# Mutating a minibinder against glyoxalase I

The binding surface on this gammaproteobacterial glyoxalase I spanned loops and neighbouring helices, with prolines and aromatic rings lying among acidic side chains. A 77-residue helical minibinder covered it. All structures and binding changes here were computed by structure prediction, and none was measured.

Target sequence: MKTSDPQENAVKKLLSELEVELRRQNLWESAPPSSHQLSSTEPFCVDTLSLPQWLQWIFIPRIKAIMDGGGVLPSNCEIAPYAEQVLPEVPEYTDRVQNLIEKIDTKLS

Starting binder: MSFEEMKKLLKSSEELKRAFREFLRLYKRKKKENPKYTIEDALEEFREKQGNSEEMRDFIEFVERLFEEQLLILNLQ

The predicted pose of the binder on its target:
């Protein structure tokens, strides 16, 4: 049954803010990565995608699909520790994306 | 050391941050040489190369768990 779930509402807002920030930093792509890149079975698609790509093309769509389908949101989400190591190497990085990831981890803990 | 304690320690330890980045570099180099090389292979290799310090063992277990949790997200519905 679909209801107004405070956790889902907070996650939807955070995902929207994350998209806005990725766009502001020119990290949001207009064309998708290759099907080979998207089909990686490695964590974070660490072999084929940057973290901003993984967020845009894998994570955000997946979480939205779960919420749209009435599924159970994942727990123990831990993107932030990985993000802290890889995001500083991305051109034009700012703390805003990292802060949003930390809030998302908290809501999906 | 607990997962949450290690997560907090990583935010303030330059040594552990450097180790995490070196782990990622090891993985990317080996993956380029062998497309079947996985994160799990890299964790095993990194574990074998590290000393017996309890902090480093807890750190490697933290990285292992962090990556396992992400795979669960990918495998959901």
């Amino acid at each position: 049954m679909k209801t107004s779930d405070p956790q889902e509402n907070a996650v939807k807002k955070l995902l929207s803010e994350l998209e806005v920030e990725l766009r502001r930093q020119n990290l949001w792509e207009s064309a998708p990565p290759s099907s080979h890149q998207l089909s990686s079975t490695e964590p974070f698609c660490v072999d084929t995608l940057s973290l901003p790509q993984w967020l845009q093309w894998i994570f955000i769509p997946r979480i939205k699909a779960i919420m749209d389908g009435g599924g159970v949101l994942p727990s123990n989400c831990e993107i932030a520790p990985y993000a802290e190591q890889v995001l500083p190497e991305v051109p034009e990085y700012t703390d805003r994306v990292q802060n949003l990831i930390e809030k998302i981890d908290t809501k999906l803990s | 050391m607990s997962f949450e304690e290690m997560k907090k320690l990583l935010k303030s330890s330059e040594e552990l941050k450097r180790a995490f980045r070196e782990f990622l570099r090891l993985y990317k180099r080996k993956k380029k040489e062998n497309p079947k090389y996985t994160i799990e292979d890299a964790l095993e290799e990194f574990r074998e190369k590290q000393g017996n310090s309890e902090e480093m063992r807890d750190f490697i277990e933290f990285v292992e768990r962090l990556f396992e949790e992400q795979l669960l997200i990918l495998n959901l519905q």

Each variant was made from, and compared with, the best design so far, called the reference.

1. Relative to the starting design, L to F at position 71 weakened the predicted interaction. The leucine, in the binder's fourth helix, had rested on target P43, and the ring touched both P43 and T41. However, binder Q70 lost target P43 and binder L66 lost target F44, suggesting that the extra bulk disturbed nearby packing. Leucine stayed.

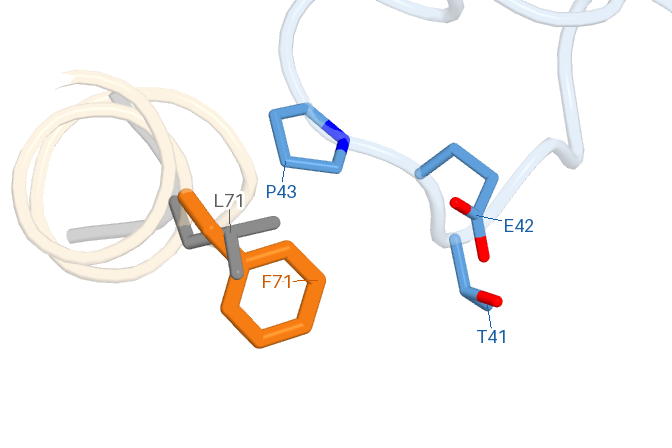
L to F at position 71 beside target T41 and P43, with the old side chain gray, the new one orange and target residues blue. These views use one predicted model apiece and draw its polar contacts as dashes; the text follows the consensus of the predictions, so the two can differ.

2. With Q to I at position 70, the binder was predicted to hold the target more firmly. Both side chains lay against target P43, F44 and W54, although only glutamine hydrogen-bonded to the F44 backbone. A nonpolar residue probably suited these rings well enough to outweigh that bond, since burying an amide costs it its bonds to water. This variant became the reference.

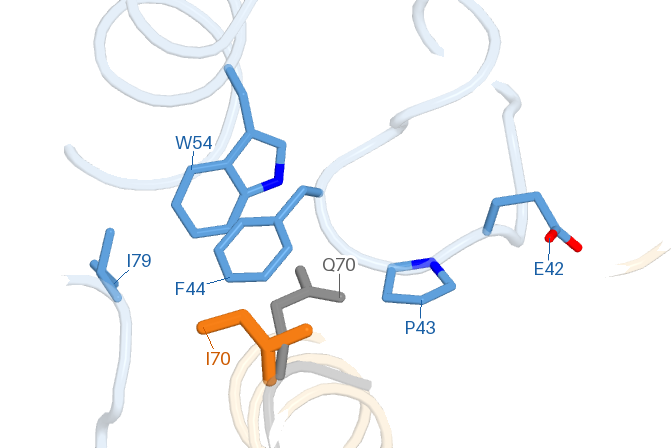
Q to I at position 70, with target P43, F44 and W54.

3. Y to F at position 27 left the modelled interaction essentially undisturbed. Removing the hydroxyl from this second-helix residue removed a hydrogen bond to target E42, but the ring still met E42, V46 and D47. Binder K31 also gained a salt bridge to target E42, which may have compensated. The mutation was not kept.

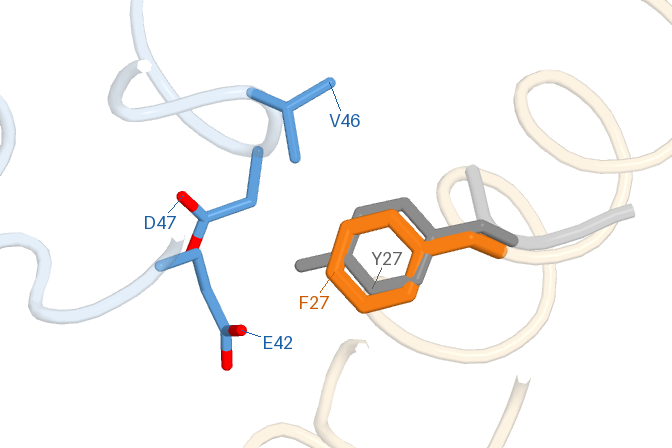
Y to F at position 27, with target E42, V46 and D47.

4. The variant with L to F at position 71, now alongside binder I70, lost predicted strength against the reference. The ring gave up leucine's contact with target P43 and only grazed T41, while binder I70 also lost P43. Leucine was retained, apparently fitting beside this proline better in both backgrounds.

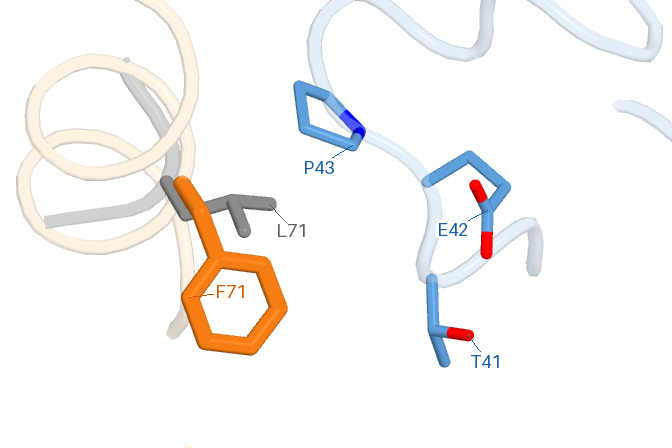
L to F at position 71, with target T41, E42 and P43.

5. With K to Y at position 28, the binder was expected to bind about as tightly. The second-helix lysine had only brushed target V46, whereas tyrosine lay against it and hydrogen-bonded to its backbone. Next door, binder Y27 lost its contacts with target E42 and D47, so gains and losses may have cancelled. The reference stood.

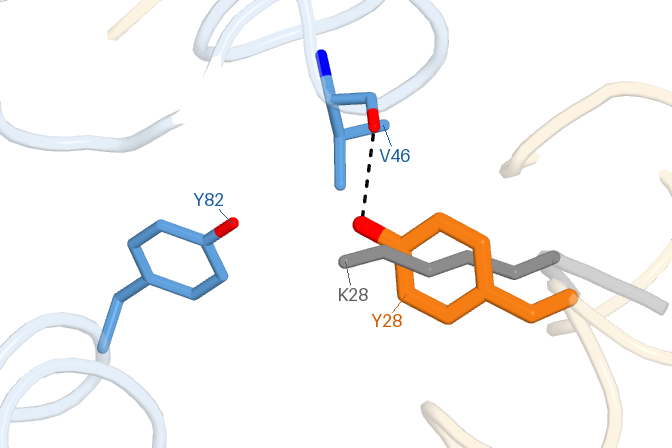
K to Y at position 28, with target V46 and Y82.

6. Compared with the reference, F to I at position 67 made the predicted interaction much weaker. From the fourth helix, phenylalanine had spanned target P43, F44 and Y82, linking a loop to a helix. Isoleucine could not be placed reliably, so its contacts were unknown, but a shorter, branched side chain plausibly could not cover that span. Phenylalanine stayed.

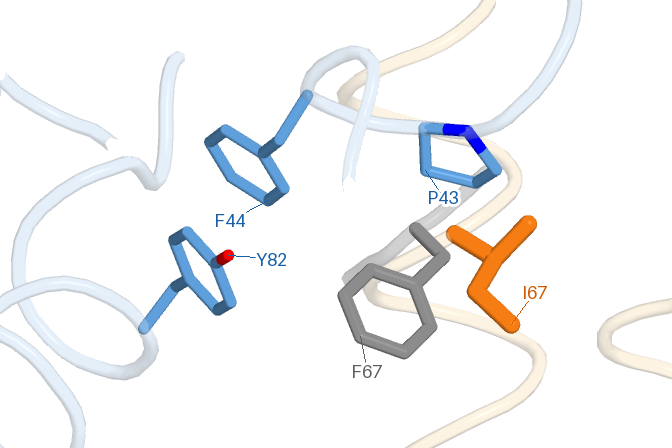
F to I at position 67, with target P43, F44 and Y82.

7. With L to T at position 66, the modelled binder held the target far less firmly. This fourth-helix leucine had nestled against target F44 and P81, while threonine touched only E78. Binder K7 also lost target P81. Threonine was probably too short and polar for the patch, and it generally favors helices less. The mutation was dropped.

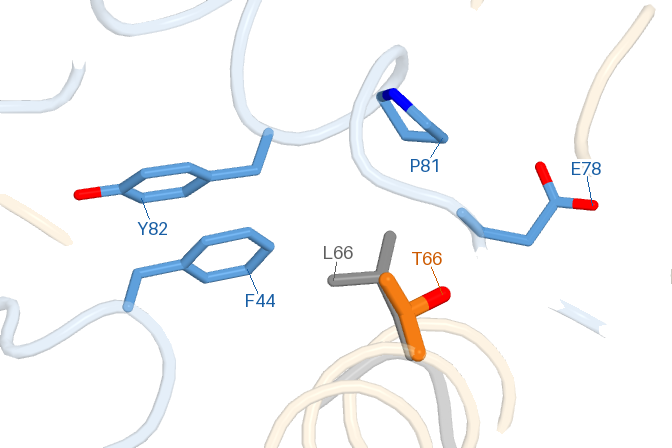
L to T at position 66, with target F44, E78 and P81.

8. K to E at position 17 undermined the predicted interaction. The lysine, in the second helix, had formed a salt bridge with target E84. Glutamate touched target Q85 but set a negative charge near E84, and trading attraction for repulsion was the likely cost. Lysine was retained.

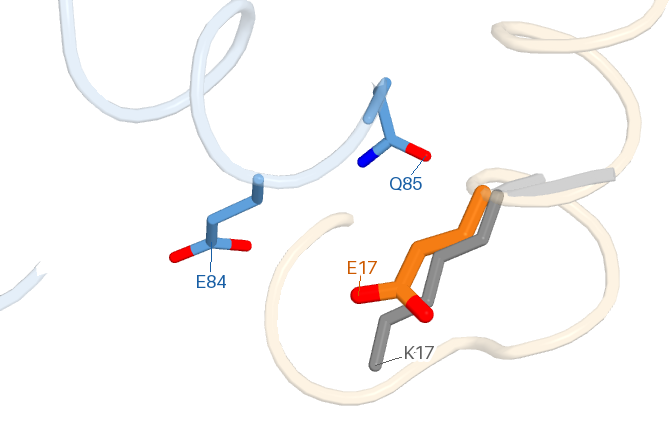
K to E at position 17, with target E84 and Q85.

9. The variant with K to I at position 28 lost a great deal of predicted strength. Lysine's glancing contact with target V46 gave way to no lasting contact. Elsewhere, binder K31 switched its salt bridge from target D47 to E42, and binder I39 lost both its backbone hydrogen bond to target E42 and its contact with V46. Since tyrosine had been tolerated, losing the charge was an unlikely cause. Isoleucine's branching near the backbone may instead have shifted this region. The reference stood.

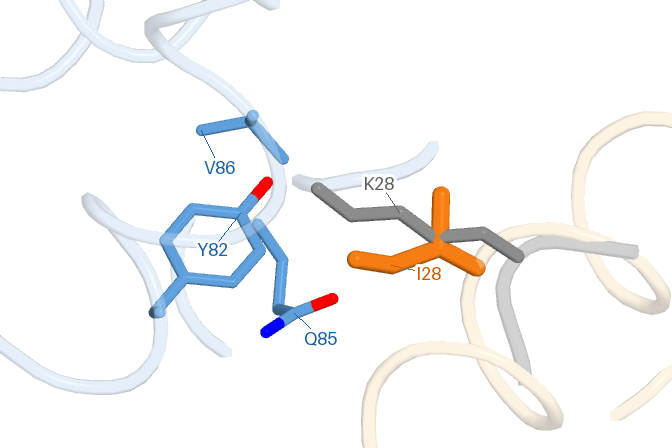
K to I at position 28, with the old binder laid onto the new pose near target Y82, Q85 and V86.

10. With L to M at position 74, the binder was expected to bind more tightly. Leucine, late in the fourth helix, had touched target I58. Methionine reached target P43 and W54 instead, while its backbone kept a hydrogen bond to R62. Its flexible, unbranched chain probably extended the packing around binder I70, and binder I73 also gained target F59. This variant became the reference.

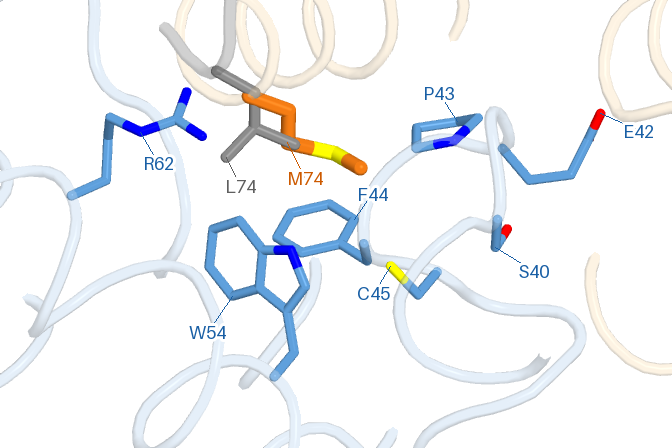
L to M at position 74, with target P43, W54 and R62.

11. Relative to the new reference, I to F at position 73 weakened the computed interaction. The ring kept isoleucine's contacts with target F59, P74 and C77 and added I63, S75 and L108. Along the same helix, however, binder L66, E69 and M74 lost target F44, N76 and P43, respectively. The larger residue seemed to gain its contacts at its neighbours' expense, and it was not kept.

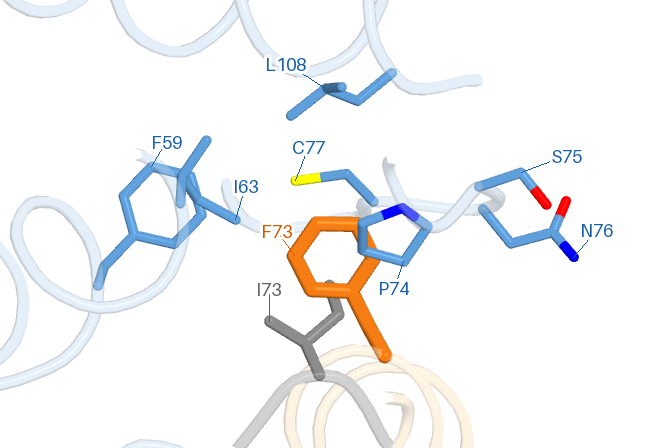
I to F at position 73, with target F59, I63, P74, C77 and L108.

12. With E to D at position 61, the binder was predicted to hold the target about as firmly. Neither side chain made a lasting target contact from this fourth-helix site, so shortening it while keeping the charge presumably mattered little. Glutamate stayed.

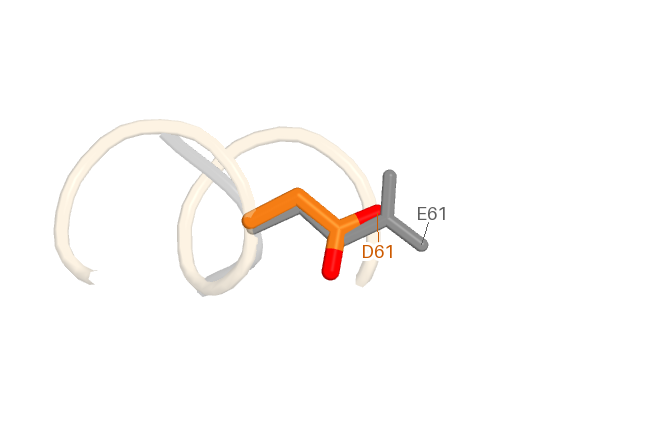
E to D at position 61, with no target residue close enough to draw.

13. I to R at position 70 severely undermined the predicted interaction. Arginine kept target F44 but left P43 and W54 for C77 and E78, hydrogen-bonding to the backbones of N76 and E78. As with the original glutamine, hydrogen bonds here appeared to be worth less than nonpolar cover for the target's rings. Isoleucine was retained.

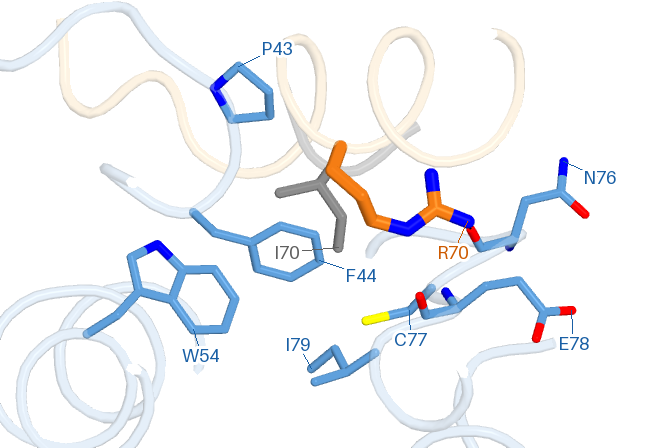
I to R at position 70, with target P43, F44, W54, N76 and E78.

14. The variant with F to Y at position 20 fell far below the reference in predicted strength. This second-helix ring still met target Y82 and Q85 and now touched P81 too, so the contacts did not explain the loss. One possibility was that the added hydroxyl became buried without a hydrogen-bond partner. The mutation was dropped.

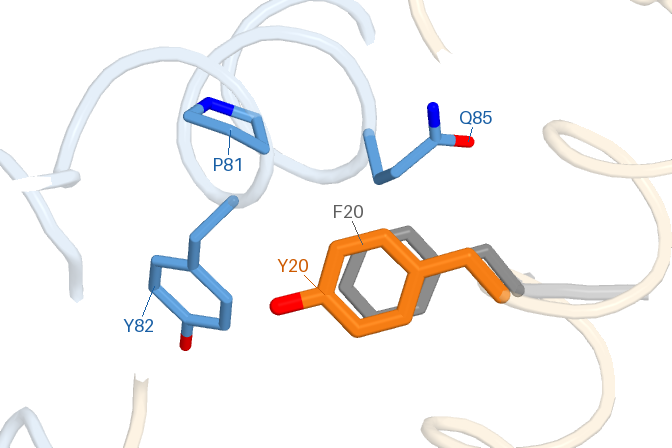
F to Y at position 20, with target P81, Y82 and Q85.

15. With L to Y at position 76, the binder was expected to bind about as tightly. In the binder's tail, leucine had touched target I66 and P74, with a backbone hydrogen bond to R62. Tyrosine kept I66 and exchanged the rest for a hydrogen bond to the target's V72 backbone, apparently an even trade. The reference stood.

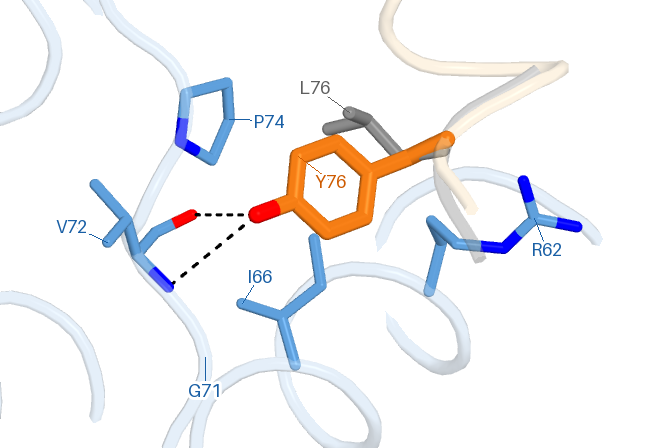
L to Y at position 76, with target R62, I66, V72 and P74.

16. Relative to the reference, M to E at position 74 made the predicted interaction neither clearly stronger nor weaker. Glutamate lost target P43 but still lay against W54 and kept the backbone bond to R62. It added hydrogen bonds to target W54 and the F44 backbone, which may have offset the cost of placing a charge there. Methionine stayed.

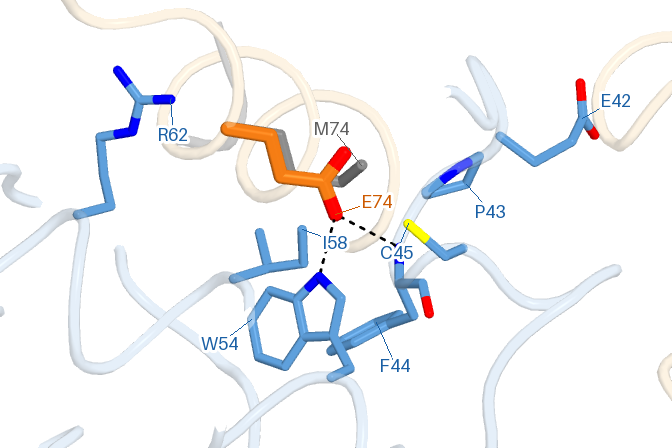
M to E at position 74, with target P43, F44, W54 and R62.

The best design carried Q to I at position 70 and L to M at position 74. It was predicted to bind far more strongly than the starting binder, with a confidently modelled interface.

Final binder: MSFEEMKKLLKSSEELKRAFREFLRLYKRKKKENPKYTIEDALEEFREKQGNSEEMRDFIEFVERLFEEILLIMNLQ

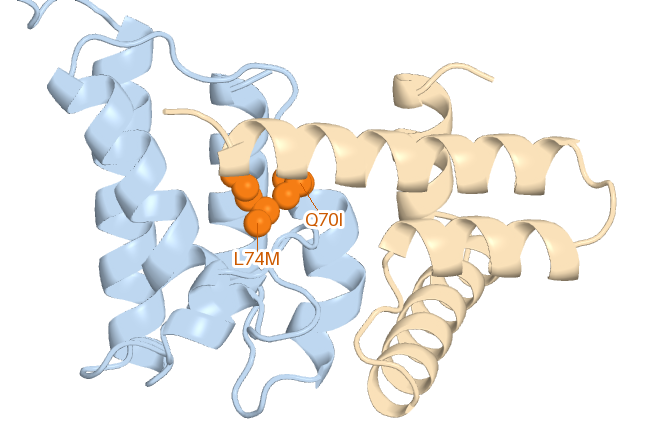
The final complex, with the target pale blue, the binder pale orange and the mutated side chains as orange spheres.

For this target, the predictions favored nonpolar packing by the binder's fourth helix across target P43, F44, W54, P81 and Y82. On the binder, that meant leucine at 66, phenylalanine at 67 and isoleucine at 70. Position 74 did best with an unbranched side chain reaching target W54, whether methionine or glutamate. In the second helix, the predictions favored phenylalanine at 20 and a positive charge at 17 facing target E84, while the mutations tried at binder positions 27, 61 and 76 made little difference. They argued against smaller residues at 66 and 67, glutamine or arginine at 70, phenylalanine at 71 or 73, a hydroxyl at 20, a negative charge at 17 and isoleucine at 28. Added contacts were a poor guide on their own, especially when neighbouring binder residues lost their packing against target P43 and F44.